# Side-chain replacements in a nanobody against ribosomal protein bS6

The target was small ribosomal subunit protein bS6 from Alphaproteobacteria.

Target sequence: MPYYESVFIARQDVSSSNVEELAGQFQQIVEEYGGRVTKTEHWGLRNLAYRIKKNRKGHYVMFNLDCPPEAVHELERNMRFNEDIIRYLTLRTETLDDNPSVMMERKERKDGRRGGGRGGRRRNE

Starting nanobody sequence: QLQLVESGGGLVQAGGSMRLSCAASRNIDLIWAGWHRQAPGKQRELVAKIVIESRTYADSVKGRFTISRDNTKNTVYLQMNSLKVEDTAVYYCAAVHIDTKRTYWGQGTQVTVSS

Backbone model:
Amino acid sequence: MPYYESVFIARQDVSSSNVEELAGQFQQIVEEYGGRVTKTEHWGLRNLAYRIKKNRKGHYVMFNLDCPPEAVHELERNMRFNEDIIRYLTLRTETLDDNPSVMMERKERKDGRRGGGRGGRRRNE
Amino acid sequence: QLQLVESGGGLVQAGGSMRLSCAASRNIDLIWAGWHRQAPGKQRELVAKIVIESRTYADSVKGRFTISRDNTKNTVYLQMNSLKVEDTAVYYCAAVHIDTKRTYWGQGTQVTVSS
């Protein structure tokens, strides 16, 4: 079956839990069309390279897909009509890397993190 | 319209280094960008790609090549170290624009590695 890498960007004022729900809904669409999502990564709220629909940031989610083209068509159709999705792109690839990408690493920073002084411990972002 | 222009190719001795550049004509934060190569008589093959900050390499170049980008210059780079004669090829920059979903290719730059 063909392999794909897919990214969607949700508008910045959607909560992280709602982004997780969107990702789950999109995974279910892929599965309903006979495919599999072999990796899902939440890259978090990040600056956009340019402003999109009045957003300067967006929530990035990446999928690795092992699915027929029909699943990609339906996936992208659902992304196109969803008001919370500001951009998406899916590309066919020859191989998938199911290991965590470097986007999942946070040095010194994240998960909670932020503007004041820090203890050097991990929080986010 | 997105246009890609490669530069930095040429002749280099085996074991040497070279950096290729690919300048994009518009300010885009390339979501999918990559370098492909085509040796004489061979099919074009993926060498490296970058997705936002994620990087993926062909097995034949892992540890030797590094893809990167500079959003302030709208440029994607391929740093090639420890070059081998089998790295000789025309190297092409490619990118997919998120809005058009089209693949855009540069014109190619020749890299020749002499023994």
């Amino acid at each position: 079956m063909p392999y794909y890498e897919s990214v969607f960007i949700a508008r910045q004022d959607v909560s992280s839990s709602n982004v997780e729900e969107l990702a789950g809904q999109f995974q279910q669409i892929v599965e309903e069309y006979g495919g599999r999502v072999t990796k899902t990564e939440h890259w978090g709220l990040r600056n956009l390279a340019y402003r999109i629909k009045k957003n300067r940031k967006g929530h990035y989610v990446m999928f690795n897909l092992d699915c027929p083209p029909e699943a990609v068509h339906e996936l992208e159709r659902n992304m196109r009509f969803n008001e919370d999705i500001i951009r998406y792109l899916t590309l066919r690839t020859e191989t998938l890397d199911d290991n965590p990408s470097v986007m999942m690493e946070r040095k010194e920073r994240k998960d909670g993190r932020r503007g004041g002084g820090r203890g050097g411990r991990r929080r986010n972002e | 319209q997105l246009q890609l222009v490669e530069s930095g190719g040429g002749l280099v001795q085996a074991g040497g280094s070279m950096r290729l550049s690919c300048a994009a004509s518009r300010n885009i934060d390339l979501i999918w960008a990559g370098w492909h190569r085509q040796a004489p008589g061979k099919q074009r093959e993926l060498v490296a790609k970058i997705v936002i900050e994620s990087r993926t390499y062909a097995d034949s170049v892992k540890g030797r090549f590094t893809i990167s980008r500079d959003n302030t210059k709208n440029t994607v780079y391929l740093q090639m170290n420890s070059l081998k004669v089998e790295d000789t090829a025309v190297y092409y920059c490619a990118a997919v624009h998120i809005d058009t979903k089209r693949t855009y290719w540069g014109q190619g730059t020749q890299v020749t590695v002499s023994s």

All structures and binding effects described here were computed, and none was measured.

## Design 1: isoleucine 31 to phenylalanine and lysine 101 to valine

The binder's Ile31 (numbered sequentially along the chain), in CDR1, grazed target Ile9 and Leu89. Its CDR3 residue Lys101 formed a salt bridge with target Glu76, hydrogen-bonded to Tyr88 and lay against Tyr88 and Leu89.

Carrying both replacements, the binder was predicted to interact more weakly than the starting sequence, which remained the working design. No reliable pose emerged. Added bulk at 31, lost polar contacts at 101, or both could have been responsible.

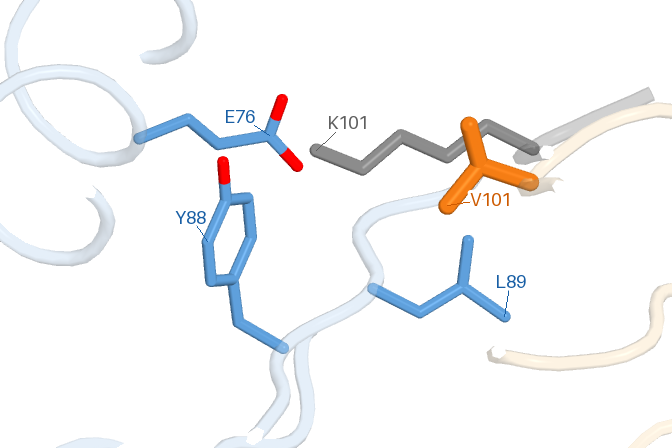
Lysine 101 to valine, overlaid on the earlier pose, with the old side chain gray, the new one orange, and target Glu76, Tyr88 and Leu89 blue. Throughout, dashed lines are the polar contacts of just the one model drawn; only those that persist from model to model count as bonds in the text.

## Design 2: isoleucine 31 to leucine

Here binder Ile31, with its light touch on target Ile9 and Leu89, was replaced alone. Under this replacement, the modelled interface became neither clearly stronger nor weaker, and the working design stood.

Leu31 rested against target Val7 and Trp43, while binder Lys101 lost its hydrogen bond to target Tyr88. An aliphatic side chain of equal size was apparently tolerated.

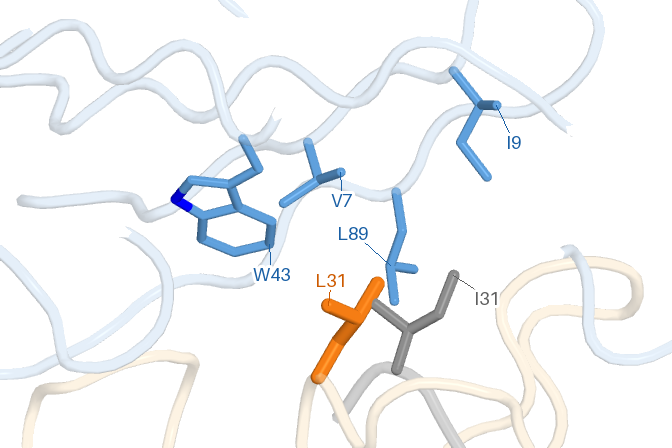
Isoleucine 31 to leucine, with target Val7, Ile9, Trp43 and Leu89.

## Design 3: lysine 49 to glycine

In the binder's CDR2, Lys49 made a salt bridge with target Glu5 and a hydrogen bond to Thr93. For predicted binding, replacing it with glycine was harmful, so lysine stayed.

The binder could not be placed with confidence. Glycine has no side chain, and the likely cost was the loss of the amino group that served both partners.

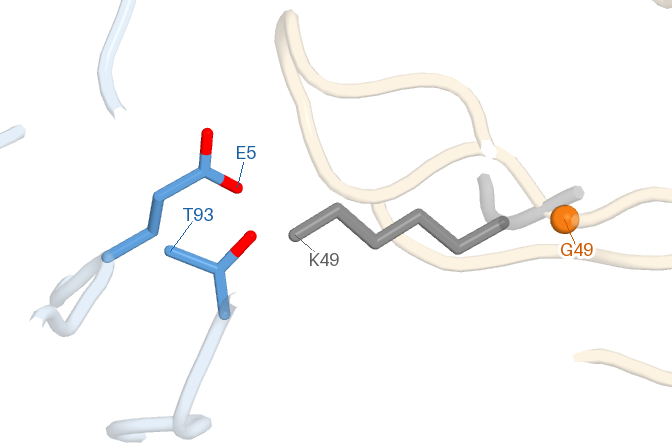
Lysine 49 to glycine, with target Glu5 and Thr93.

## Design 4: isoleucine 31 to arginine

This replacement put a long, positive side chain where binder Ile31 had brushed target Ile9 and Leu89. Computed target engagement was reduced relative to the working design, which was kept.

There was no dependable pose to inspect, but arginine's length and charge probably suited these nonpolar strand residues poorly.

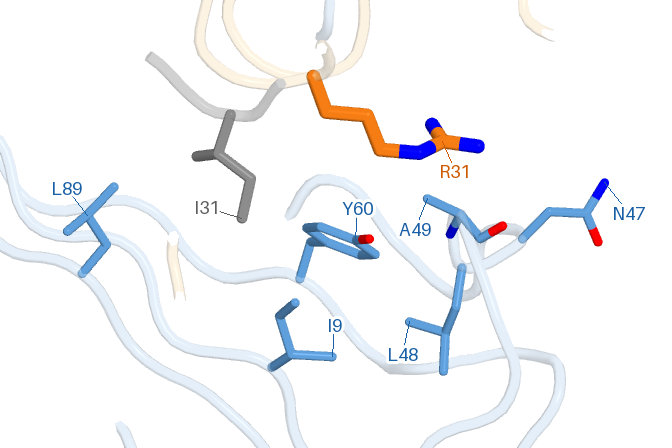
Isoleucine 31 to arginine, with target residues including Ile9, Tyr60 and Leu89.

## Design 5: isoleucine 98 to leucine

The binder's Ile98, in CDR3, lay along the target strand bearing Arg87, Tyr88 and Leu89. With leucine there, the predicted interaction was weaker than that of the working design, and isoleucine was retained.

The new contacts were uncertain. Because these isomers differ only in where they branch, the result suggested that shape mattered here as well as hydrophobicity.

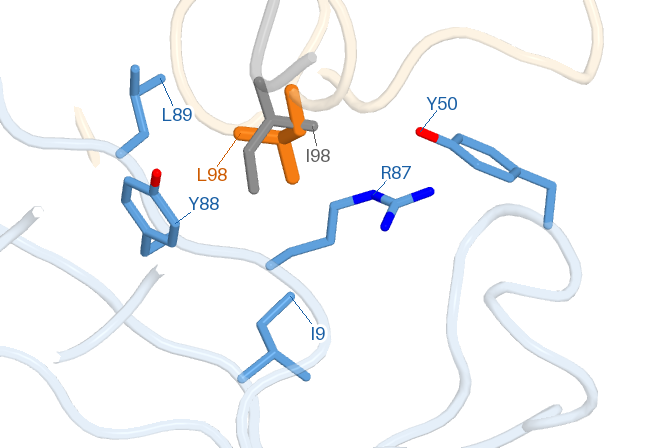
Isoleucine 98 to leucine, with target Ile9, Tyr50, Arg87, Tyr88 and Leu89.

## Design 6: arginine 55 to threonine

Arg55, in the binder's CDR2, had no persistent contact with the target. Under its replacement by threonine, the modelled interface became stronger, and this variant became the working design.

Thr55 made no lasting contact either. Elsewhere, the hydrogen bond from binder Lys101 to target Tyr88 moved to that residue's backbone. The contacts did not readily explain the gain.

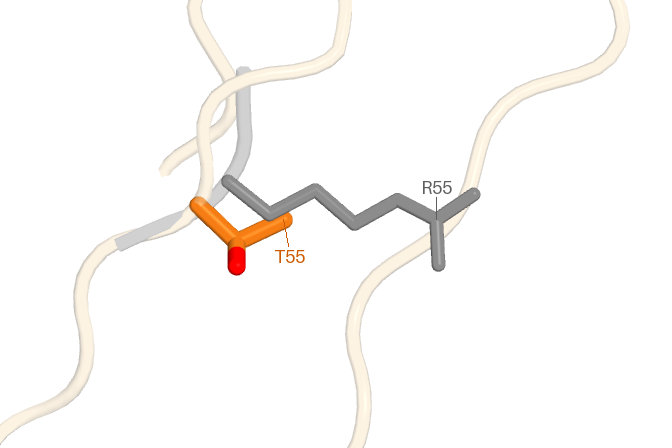
Arginine 55 to threonine, with no target residue near enough to be drawn.

## Design 7: lysine 49 to threonine

Threonine took the place of binder Lys49, the partner of target Glu5 and Thr93. For predicted binding this was very harmful, and the replacement was dropped.

No trustworthy pose resulted. Threonine can form hydrogen bonds but is short and neutral, so this result and the glycine one pointed to a need for lysine's reach, its charge, or both.

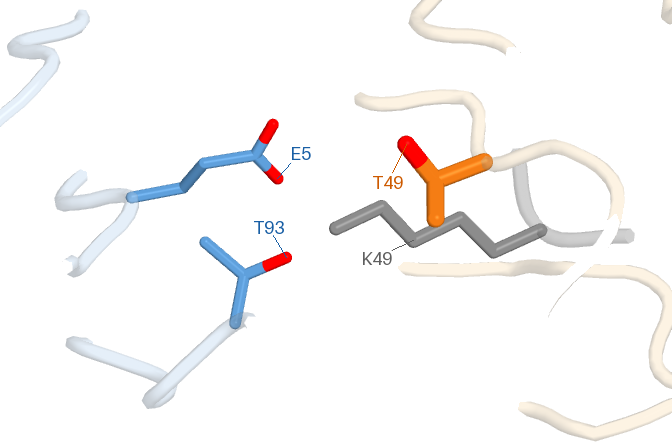
Lysine 49 to threonine, with target Glu5 and Thr93.

## Design 8: aspartate 29 to threonine and tryptophan 32 to leucine

In the working design's CDR1, Asp29 touched target Ala49 and hydrogen-bonded to Tyr60, while Trp32 covered target Val7, Leu89 and Leu91. With both replaced, computed engagement fell sharply, and neither change was kept.

The binding geometry was unresolved. Leucine may have covered the nonpolar patch less fully than the broad indole ring, but its effect could not be separated from that of losing Asp29.

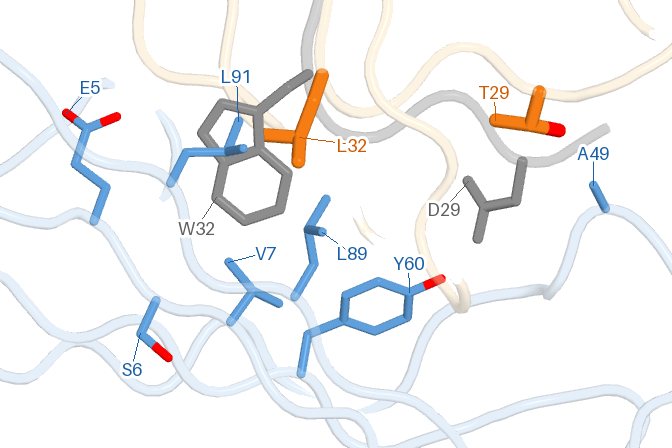
Aspartate 29 to threonine and tryptophan 32 to leucine, overlaid on the earlier pose, with target residues including Val7, Ala49, Tyr60, Leu89 and Leu91.

## Design 9: aspartate 29 to asparagine and aspartate 99 to serine

This design removed two binder carboxylates. Asp29 had contacted target Ala49 and Tyr60, and Asp99, in CDR3, had a hydrogen bond to target Tyr50 and a salt bridge with Arg87. Carrying both replacements, the binder was expected to interact far more weakly than the working design, which stood.

No pose was reliable. Serine could not supply an ion pair with target Arg87, a plausible cause, although position 29 may also have contributed.

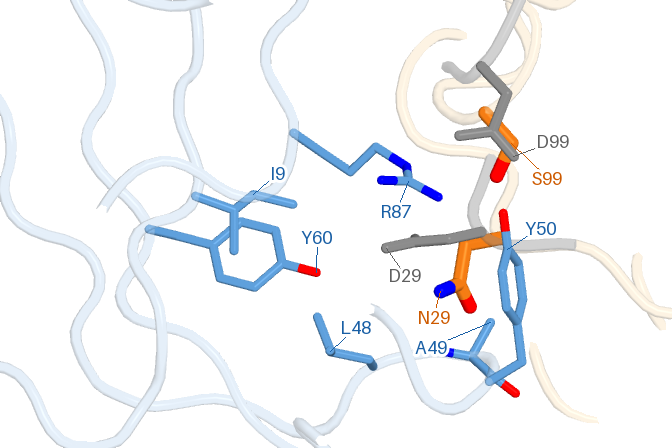
Aspartate 29 to asparagine and aspartate 99 to serine, overlaid on the earlier pose, with target residues including Ala49, Tyr50, Tyr60 and Arg87.

## Design 10: isoleucine 28 to alanine and histidine 97 to serine

Binder Ile28, in CDR1, skimmed the target loop at Ala49 and Tyr50, and binder His97, in CDR3, had no consistent partner. Under the two replacements, the predicted interface became much stronger, and both entered the working design.

Ala28 kept the same faint contacts, and Ser97 just reached target Leu89. In CDR2, Val51 moved from target Trp43 to Met62, Ile52 exchanged target Met103 for Val7, and Glu53 gained contact with target Trp43. Binder Lys101 lost its hydrogen bond to the target backbone. Smaller side chains may have let the loops settle better, but neither replacement could be credited alone.

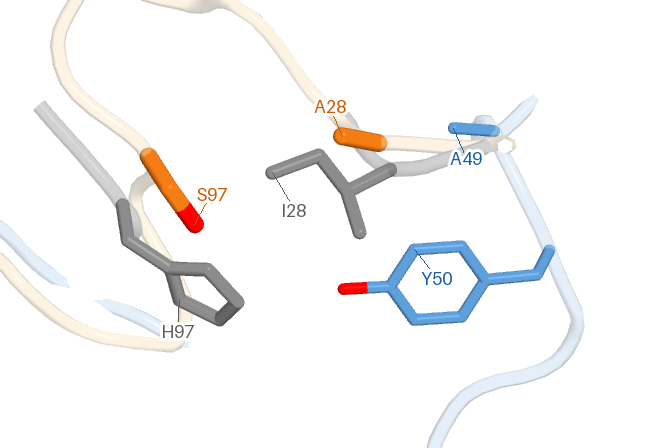
Isoleucine 28 to alanine and histidine 97 to serine, with target Ala49 and Tyr50.

## Design 11: asparagine 27 to aspartate and serine 54 to proline

The binder's Asn27, in CDR1, lightly touched target Ala49 and Tyr50, and its Ser54, in CDR2, sat against target Met62. For computed binding, the pair of replacements was very harmful and was set aside.

The pose shifted. Asp27 formed a salt bridge with target Arg46, and Pro54 grazed target Glu5 and residues 95 to 97. Binder Lys49 lost its salt bridge to target Glu5, and binder Ile31 left target Val7 and Tyr60. The new contacts apparently failed to offset these losses, whichever replacement caused them.

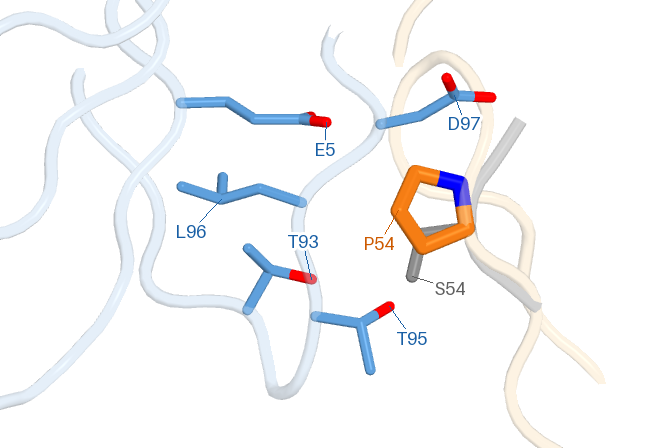
Serine 54 to proline, with the old binder overlaid on the new pose, beside target Glu5, Thr93, Thr95, Leu96 and Asp97.

## Design 12: glutamate 53 to valine

Binder Glu53, in CDR2, lay against target Trp43, Arg46 and Met103 and formed a salt bridge with that arginine. With valine, predicted engagement was reduced relative to the working design, so glutamate stayed.

Val53 still met target Trp43 and Met103 but not Arg46, and binder Val51 and Ser54 lost contact with target Met62. Nonpolar contact alone seemed a poor substitute for the charge pair.

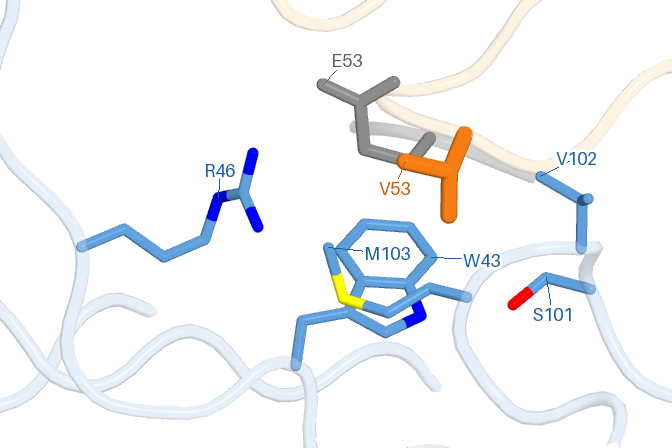
Glutamate 53 to valine, with target residues including Trp43, Arg46 and Met103.

## Design 13: isoleucine 31 to methionine

In the working design, Ile31 now rested on target Val7 and Tyr60. Carrying methionine instead, the binder formed a far weaker modelled interaction, and the replacement was discarded.

Met31 only brushed target Ile9 in an altered pose. Despite some gains elsewhere, binder Lys49, Val51 and Glu53 lost contacts with target Thr93, Met62 and Trp43, respectively. As with arginine, a longer side chain may have been hard to accommodate.

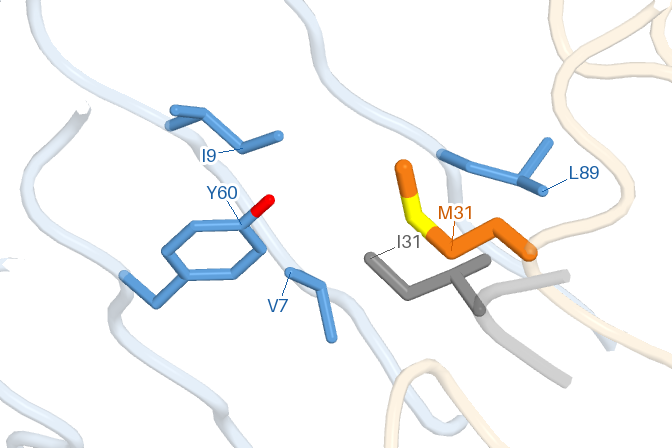
Isoleucine 31 to methionine, with target Val7, Ile9, Tyr60 and Leu89.

## Design 14: isoleucine 98 to proline

Binder Ile98 contacted target Ile9 as well as Arg87, Tyr88 and Leu89. Under its replacement by proline, the predicted interface became much weaker, leaving the working design unchanged.

No convincing placement was found. Proline restricts the backbone and lacks isoleucine's reach, so it may have both distorted CDR3 and left this patch underfilled.

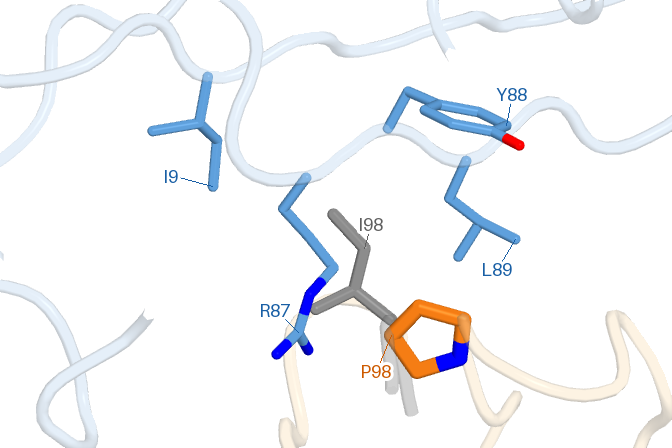
Isoleucine 98 to proline, with target Ile9, Arg87, Tyr88 and Leu89.

## Design 15: valine 51 to threonine

Binder Val51, in CDR2, leaned on target Met62, and threonine swapped one of its methyl groups for a hydroxyl. For predicted binding this was very harmful, and valine was kept.

The binder moved, and Thr51 hydrogen-bonded to target Glu5. Binder Lys49 lost its salt bridge to that glutamate, and binder Ile31 came away from target Val7 and Tyr60. The hydroxyl may have favored a competing arrangement that cost more than its hydrogen bond returned.

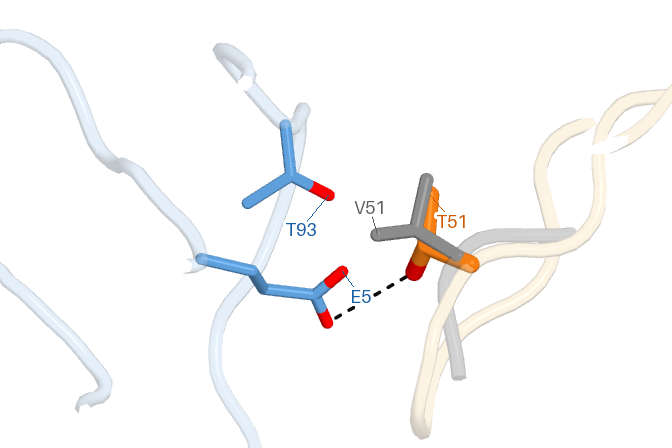
Valine 51 to threonine, with the old binder overlaid on the new pose, beside target Glu5 and Thr93.

## Design 16: isoleucine 31 to proline

Proline replaced binder Ile31, which lay against target Val7 and Tyr60. Computed engagement improved relative to the working design, and the replacement was carried forward.

Pro31 only grazed target Val7, but binder Asp29 now pressed against target Tyr60, and binder Ile98 reached target Val7. Binder Ser54 and Val96 lost contact with target Met62 and Leu89, respectively. A compact, rigid residue may have steadied CDR1 and let its neighbors approach, consistent with the poorer predictions for long side chains here.

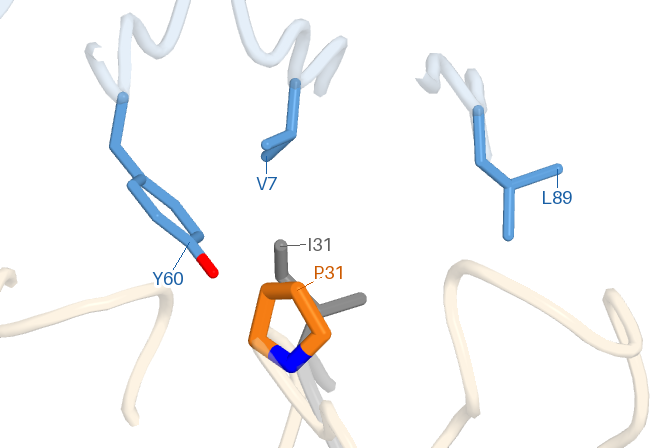
Isoleucine 31 to proline, with target Val7, Tyr60 and Leu89.

## What the predictions favored against bS6

Design 16 was the best of the series, with predicted binding far better than the start and a confidently modelled interface. It combined isoleucine 28 to alanine, isoleucine 31 to proline, arginine 55 to threonine and histidine 97 to serine.

Final sequence: QLQLVESGGGLVQAGGSMRLSCAASRNADLPWAGWHRQAPGKQRELVAKIVIESTTYADSVKGRFTISRDNTKNTVYLQMNSLKVEDTAVYYCAAVSIDTKRTYWGQGTQVTVSS

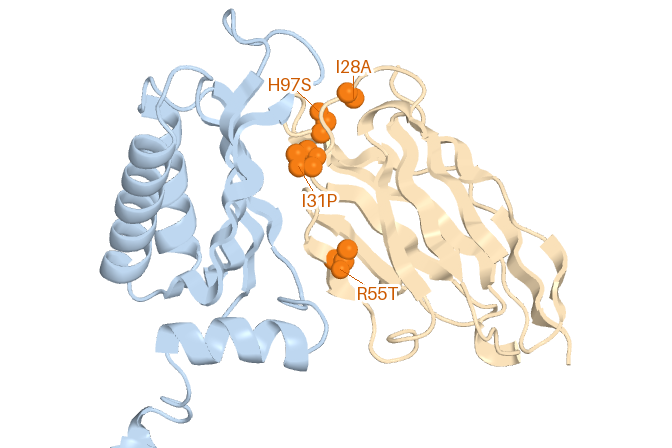
The whole final complex, with the target pale blue, the binder pale orange and the side chains that differ from the start as orange spheres.

The predictions favored nonpolar cover for the target's strands. Binder Trp32 lay over target Val7, Leu89 and Leu91, binder Val51 on target Met62, and binder Ile52 against target Val7, Trp43 and Tyr60. Binder Ile98 spanned target Val7, Ile9 and residues 87 to 89.

They also favored matched charges: binder Lys49 with target Glu5, binder Glu53 with target Arg46, and binder Asp99 with target Arg87. Binder Asp29 added a hydrogen bond to target Tyr60. Single replacements supported the choices at binder positions 49, 51, 53 and 98, whereas 29, 32 and 99 were changed only in pairs and 52 was never varied.

The predicted gains came from compact binder residues with little or no direct contact: Pro31, Thr55, and Ala28 together with Ser97. The predictions disfavored long side chains at 31, a hydroxyl at 51, leucine or proline at 98, and loss of the charged side chains at 49 or 53.